User: The patch the binder covers on this target is mostly helical, with oily and aromatic side chains in the middle and positive charges at the edges. The target is a LuxR C-terminal-related transcriptional regulator from unclassified Streptomyces, perhaps only one domain of it. The binder is a 74-residue minibinder.
Target sequence: MWARAIFDLYWDRATPWPALARAAGSAVTSARQREILHELEAGYSQQQAARRLGLAERTVTKELAELRSELRARTLYQVMAWWGRSTERQLP
Starting design: MSYRELYEEVKSRIEELLEKYPDNKELQEIYSDAESEVLDLEKNPSPSKFIINMLKISLKESLEMLDEIEKRLN

Structure prediction before any mutation:
């Protein structure tokens, strides 16, 4: 179930540049969530990401939980695997 | 320790616990997640070191959850 939802999201976002700009307005991730994911992908812990972004640790946990729910992912691995394949990594 | 070795340990521990508690949904969910995550990573012919490490972390967390579940059930 979760793998199908992640696959469908990824496939739908493989489109030309103008559609990517429009998709930014309806992206699955928020700008805050993307900042957090970039820090995690760089190898920082959630605690380190929170400090680097000036966020409470609870805010980071909440943002990741909201993203897991939106993606229908149960684990952080599943979020990061989706993220690594996602065109949303290119959004500001 | 490789993610395959970690997965085999998770699988072995869960199978032992499911013999005692066959209807435990927490155990079933941990098993399903671990299996699907390994299958997902193995679909990637060249997985990055980062995503391999994320899988290892996920599997180690599963082992910790299994320890906690076992304590609650005993």
């Amino acid at each position: 179930m979760w793998a199908r939802a992640i696959f469908d999201l990824y496939w739908d976002r493989a489109t030309p540049w103008p559609a990517l700009a429009r998709a930014a307005g309806s992206a699955v991730t928020s700008a805050r969530q993307r900042e957090i994911l970039h820090e995690l992908e760089a190898g920082y812990s959630q605690q380190q990401a929170a400090r680097r972004l000036g966020l409470a640790e609870r805010t980071v946990t909440k943002e990741l939980a909201e993203l897991r729910s939106e993606l229908r992912a149960r684990t952080l691995y599943q979020v990061m695997a989706w993220w690594g394949r996602s065109t949303e990594r290119q959004l500001p | 320790m490789s993610y395959r070795e970690l997965y085999e340990e998770v699988k072995s521990r869960i199978e032992e616990l499911l013999e005692k508690y066959p209807d435990n949904k927490e155990l079933q969910e941990i098993y399903s997640d671990a299996e699907s995550e390994v299958l997902d990573l193995e679909k990637n012919p060249s997985p990055s070191k980062f995503i391999i490490n994320m899988l290892k972390i996920s599997l180690k967390e599963s082992l910790e959850m299994l320890d906690e579940i076992e304590k609650r059930l005993n």
What holds the two together at the start?

Expert: Two binder helices. On helix 2, D33 forms a salt bridge with the target's R74, E37 hydrogen-bonds to T75 and Q78, and D40 hydrogen-bonds to Y77 and forms a salt bridge with R85. L41 packs against Y77 and also hydrogen-bonds to it through its backbone. On helix 3, F50 lies against the target's L40, E41 and M80, I51 against Y77, M80 and A81, M54 against L76, and L55 against Y77. The structures and binding effects discussed here are all computed; none is a measurement.

User: Consider L55→R, on helix 3. Does it raise, lower, or preserve binding to the target?

Expert: Lowers it, by a wide margin, in the prediction, so the starting design remains the running best. L55 packs on the target's Y77. With R55 the model finds no placement it can trust, so there are no new contacts to read. A likely reason is that a long, charged side chain is a poor substitute for an oily one against that ring.

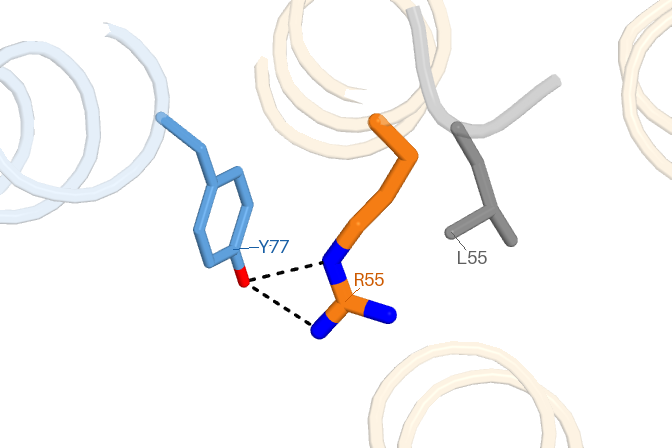
Binder change L55→R beside the target's Y77, with the old side chain in gray, the new one in orange and the target in blue. The close-ups each come from a single predicted structure, whose polar contacts are dashed; some don't hold up in repeat predictions, and the text doesn't count them.

User: Tighter or looser binding after D33→Y on helix 2 together with M54→F on helix 3?

Expert: Looser, and by a lot, as predicted; the running best is unchanged. D33 pairs with the target's R74, and M54 rests on L76. The model cannot settle where this mutant sits. Y33 has no negative charge to offer R74, which may matter, but the two changes came together and can't be judged separately.

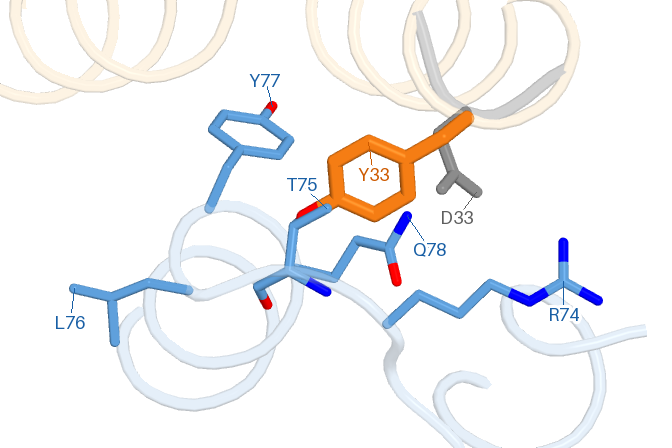
Binder change D33→Y, laid onto the earlier design's pose, near the target's R74, T75, L76, Y77 and Q78.

User: Should D33→T, D40→Q and S58→V go into the affinity-maturation round?

Expert: No; the mutant is predicted to undermine binding badly, and the running best stays. D33 and D40 make the salt bridges to the target's R74 and R85, while S58, on helix 3, only grazes T75 and Y77. Again no reliable placement emerges. Threonine and glutamine are both uncharged, so the loss of two negative charges is a plausible cause, though the mutant doesn't isolate it from S58→V.

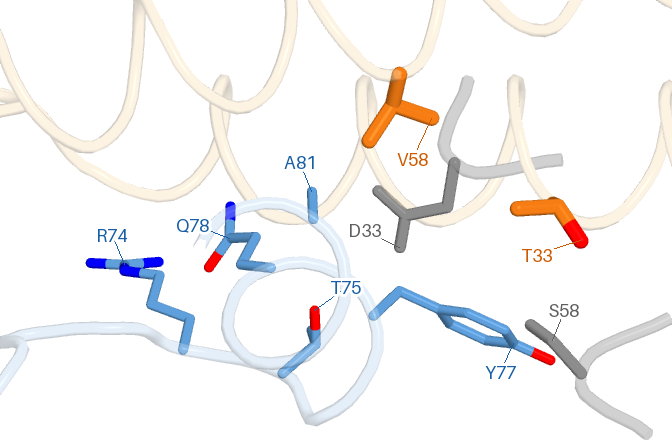
Binder changes D33→T and S58→V near the target's R74, T75, Y77, Q78 and A81.

User: Consider D40→I alone, near the end of helix 2. Does it raise, lower, or preserve binding?

Expert: Lowers it, according to the prediction, and the running best holds. D40's hydrogen bond to the target's Y77 and its salt bridge with R85 both go; I40 packs on F7 instead. The binder shifts: E37 gains a backbone hydrogen bond to Y77 and M54 now packs there, but L41 no longer does. Isoleucine can't pair with a positive charge, which probably outweighs the new oily contact.

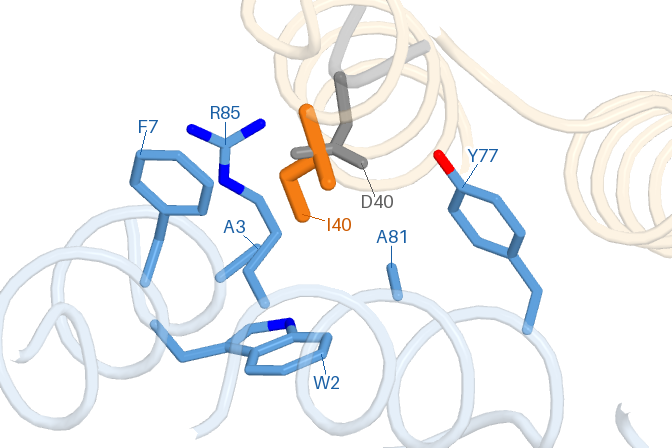
Binder change D40→I near the target's W2, A3, F7, Y77, A81 and R85.

User: Tighter or looser binding after N44→R in the loop, with F50→Y and M54→Y on helix 3?

Expert: Tighter, by prediction, and this mutant becomes the running best. Y54 now reaches the target's L76, Y77 and M80, where M54 touched only L76. Y50 keeps E41 and M80 but gives up L40. N44 had no steady contact, and R44 sits near R85, a like charge that should not help in itself. The binder shifts a little, and D40 now packs on Y77 too. The broader reach of Y54 is the likeliest contributor, but the three changes aren't separated.

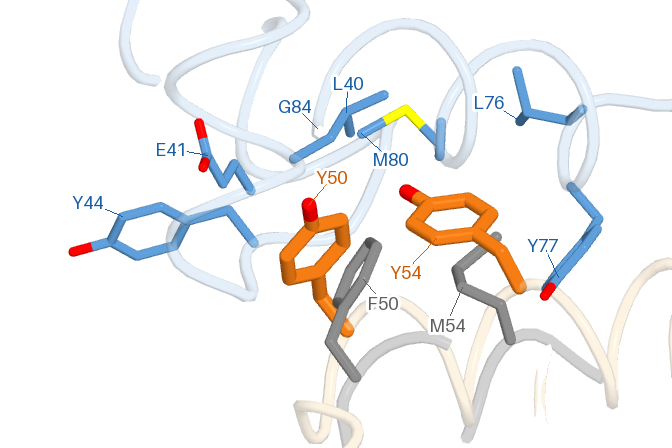
Binder changes F50→Y and M54→Y near the target's L40, E41, Y44, L76, Y77, M80 and G84.

User: Should D40→I, Y54→L and L55→S go into the affinity-maturation round?

Expert: No; binding is predicted to suffer heavily, and the running best is kept. Before the changes, D40 holds the target's Y77 and R85, Y54 covers L76, Y77 and M80, and L55 packs on Y77. The mutant has no dependable modelled position. D40→I was already unfavorable alone, and losing the charge facing R85 may hurt here too; the shares of the other two changes remain unknown.

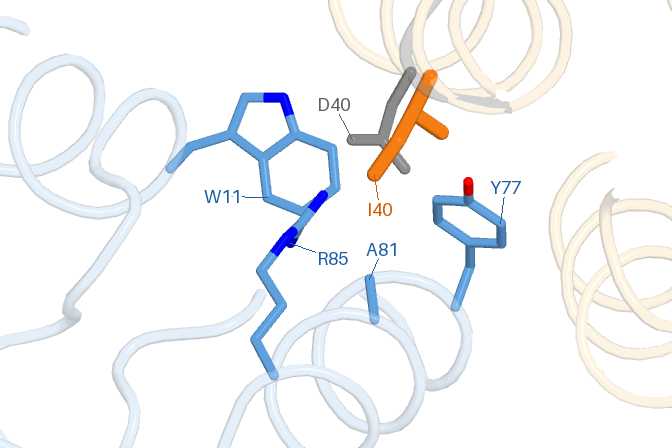
Binder change D40→I, laid onto the earlier design's pose, near the target's W11, Y77, A81 and R85.

User: Consider I51→L, on helix 3. Does it raise, lower, or preserve binding?

Expert: Raises it, in the prediction, and the mutant is the new running best. L51 packs on the same target residues as I51 did: Y77, M80 and A81. The one listed difference is elsewhere, where D33 gains a hydrogen bond to Q78. Leucine and isoleucine are equally oily and equal in size, so a subtle difference in fit is possible, but the contacts at 51 don't show it.

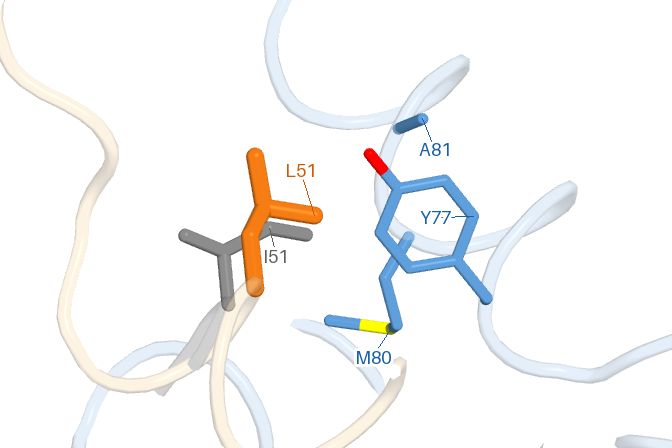
Binder change I51→L against the target's Y77, M80 and A81.

User: Tighter or looser binding after K43→S, at the end of helix 2, and S48→P, in the loop?

Expert: Tighter, the model expects, and the mutant takes over as the running best. Neither original residue had a steady contact with the target. S43 just grazes R85, and P48 touches nothing. The contacts don't explain the gain. Removing a positive charge from the neighborhood of R85 may help, but the two changes came as a pair.

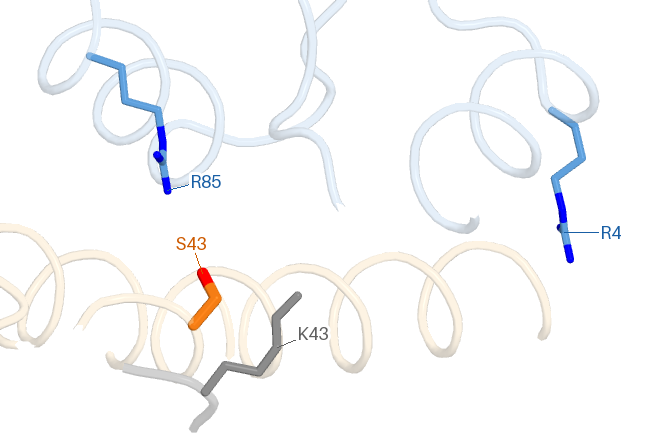
Binder change K43→S near the target's R4 and R85.

User: Should D40→Y, R44→Q and L51→I go into the affinity-maturation round?

Expert: No; they are predicted to undermine binding severely, so the running best stays. Y40 gains plenty: it packs on the target's F7, W11, A81 and R85, and hydrogen-bonds to R85 and to the backbone of A81. But D40's salt bridge with R85 and its contacts with Y77 are gone. Q44 removes the like charge near R85 without making a steady contact, and I51 loses A81. Elsewhere, E37 gains a backbone hydrogen bond to Y77 and L39 packs on I6, while D33 loses Q78 and L41 loses Y77. The missing negative charge at 40 may be the costliest loss, though the trio isn't separated.

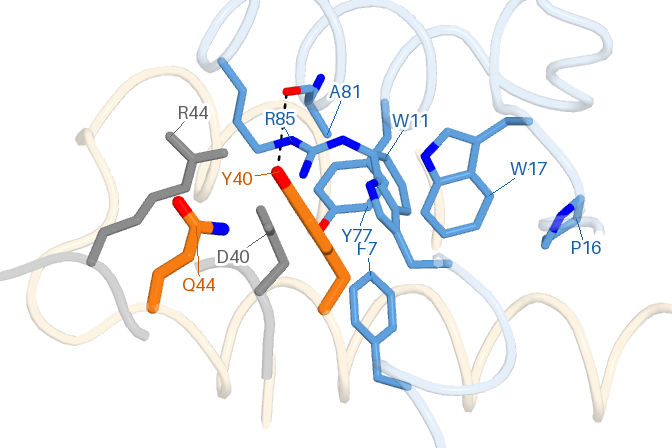
Binder changes D40→Y and R44→Q near the target's F7, W11, P16, W17, Y77, A81 and R85.

User: Consider Y50→M, on helix 3. Does it raise, lower, or preserve binding?

Expert: Lowers it, as predicted, and the running best is unchanged. M50 packs on the target's E41 and M80, just as Y50 does, so the contacts don't account for the drop. Losing the aromatic ring is one possible reason.

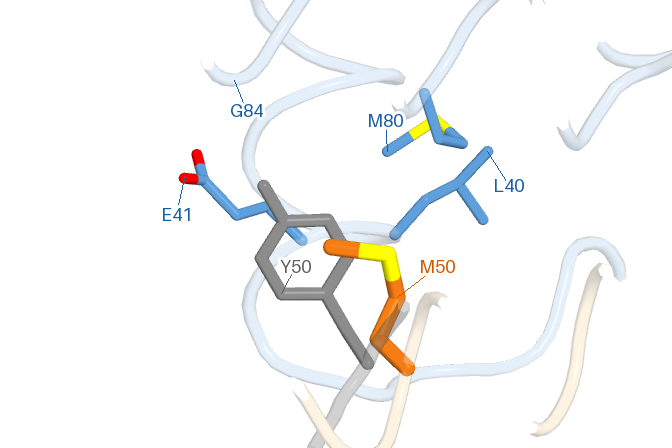
Binder change Y50→M near the target's L40, E41, M80 and G84.

User: Tighter or looser binding after L51→V?

Expert: Looser, in the model's estimate, so the running best remains. V51 still packs on the target's Y77 and A81 but loses M80, probably because valine is smaller. Y50 gains packing on W83 and a hydrogen bond to the backbone of G84. Against that, D33 loses its hydrogen bond to Q78 and D40 its packing on Y77.

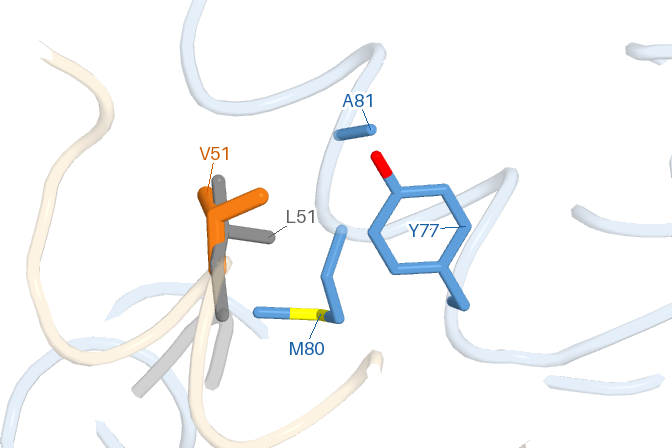
Binder change L51→V against the target's Y77, M80 and A81.

User: Should E37→K, Y54→F and S58→R go into the affinity-maturation round?

Expert: No; the mutant is predicted to bind far less well, and the running best stands. E37 hydrogen-bonds to the target's T75 and Q78 and packs on Y77 and Q78. Y54 now covers L40, L76, Y77 and M80, and S58 just brushes T75 and Y77. The model gives no trustworthy arrangement for the mutant. Two added positive charges near R74 are a plausible problem, but no single change can be blamed.

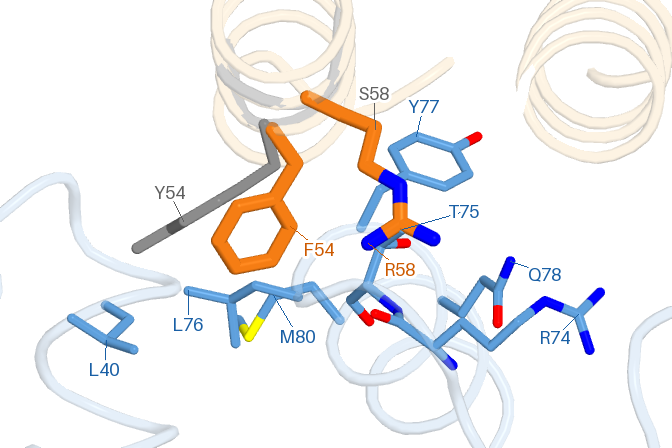
Binder changes Y54→F and S58→R, laid onto the earlier design's pose, near the target's L40, R74, T75, L76, Y77, Q78 and M80.

User: Consider E37→K with Y54→I. Does the pair raise, lower, or preserve binding?

Expert: Lowers it greatly, by prediction; the running best is kept. K37 still packs on the target's Y77 but loses the hydrogen bonds to T75 and Q78. I54 keeps Y77 and M80 and loses L40 and L76, as expected of a smaller side chain. The binder shifts, and D33 loses its packing on R74 and its hydrogen bond to Q78. Both positions lose contacts, so the blame can't be divided.

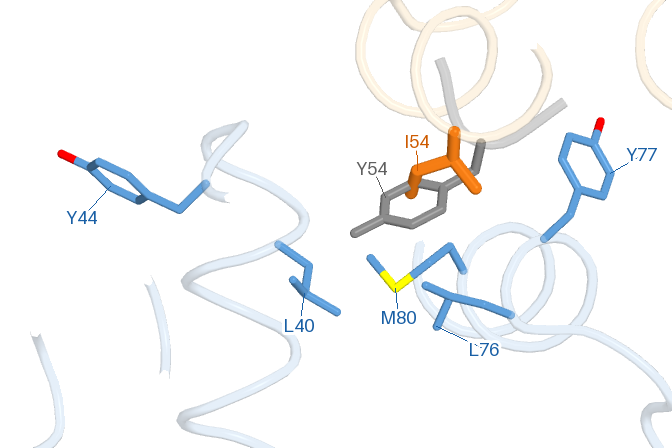
Binder change Y54→I near the target's L40, Y44, L76, Y77 and M80.

User: Tighter or looser binding after D33→Y and Y54→K?

Expert: Looser, and by a large margin, in the prediction, so the running best holds. The binder is modelled in a different place altogether. Y33 packs on the target's W2 and W17 and hydrogen-bonds to the backbone of W2 and A3, while K54 packs on M1. The original contacts of D33 with R74 and Q78, and of Y54 with its oily pocket, are gone. Losing a negative charge and an aromatic ring together may remove what favors the original site.

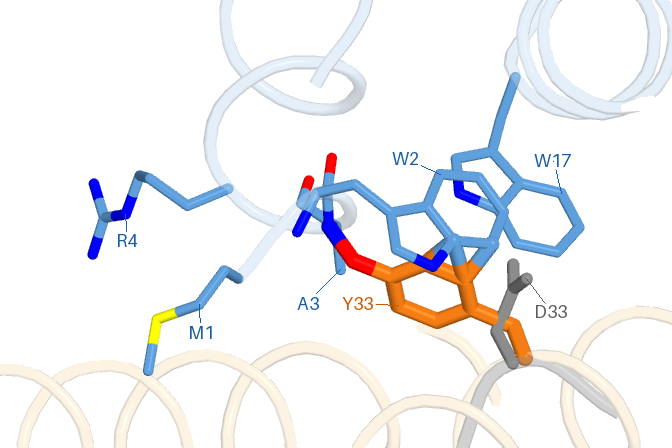
Binder change D33→Y near the target's M1, W2, A3, R4 and W17, with the old binder laid onto the new pose.

User: Should L51→E go into the affinity-maturation round?

Expert: No; it is predicted to weaken binding, and the running best stays. E51 keeps only A81 of the target residues L51 packs on, losing Y77 and M80. R44 gains packing on R85, but D33 loses its hydrogen bond to Q78 and D40 its packing on Y77. A charged side chain is likely a poor match for this oily spot.

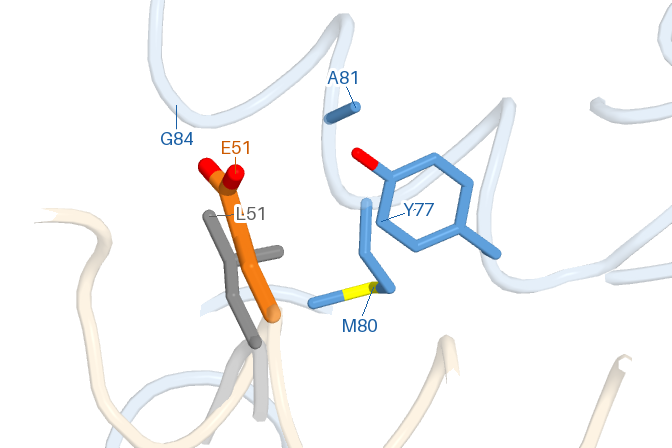
Binder change L51→E near the target's Y77, M80, A81 and G84.

User: Consider L41→Q, on helix 2, with Y54→L, on helix 3. Does the pair raise, lower, or preserve binding?

Expert: Lowers it, and steeply, in the prediction; the running best is retained. L41 packs on the target's Y77 and hydrogen-bonds to it through its backbone, while Y54 covers L40, L76, Y77 and M80. No dependable placement is found for the mutant. Polar glutamine may suit the face of Y77 less well than leucine, but Y54→L could matter as much.

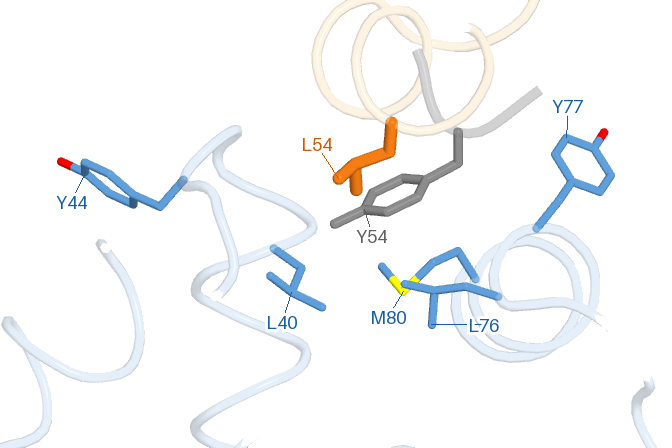
Binder change Y54→L, laid onto the earlier design's pose, near the target's L40, Y44, L76, Y77 and M80.

User: Which sequence is the best of them all, and what does it carry?

Expert: It is the starting design with K43→S, N44→R, S48→P, F50→Y, I51→L and M54→Y, and it is predicted to bind far better than the start.
Best design: MSYRELYEEVKSRIEELLEKYPDNKELQEIYSDAESEVLDLESRPSPPKYLINYLKISLKESLEMLDEIEKRLN

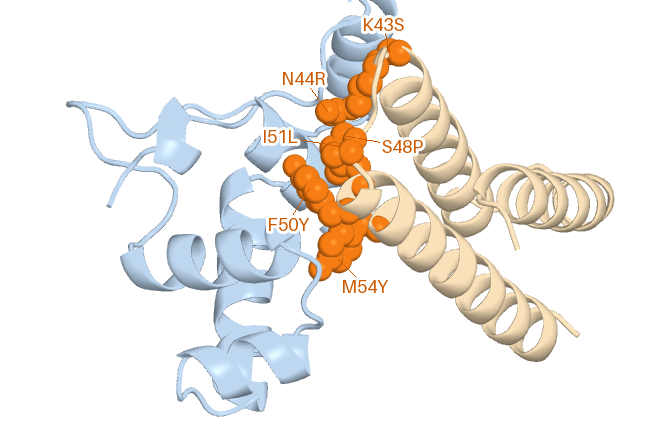
The whole final complex, with the target in pale blue, the binder in pale orange and the side chains that differ from the start as orange spheres.

User: So what does this target want from a binder?

Expert: The predictions favor negative charge along helix 2 and oily or aromatic side chains along helix 3. Position 40 calls for aspartate, facing the target's Y77 and R85: isoleucine alone is unfavorable, and tyrosine and glutamine appear only in mutants that fail with other changes. D33, facing R74 and Q78, and E37, facing T75 and Q78, also look worth keeping, though their replacements were never tried alone.

Against Y77, the predictions favor leucine at 55 and advise against arginine. They favor leucine at 41 too, with less certainty. Position 51 prefers leucine to isoleucine, valine or glutamate. Position 50 prefers tyrosine to methionine, while tyrosine against phenylalanine was never isolated. Tyrosine at 54 spans L40, L76, Y77 and M80, and every mutant that replaces it does much worse, but always alongside another change.

What to avoid is losing the acids that face R74 and R85, or putting charge into the oily patch. New contacts alone are no guide: tyrosine at 40 gains several in a mutant predicted to be far worse. The benefit of the changes at 43, 44 and 48 remains unexplained.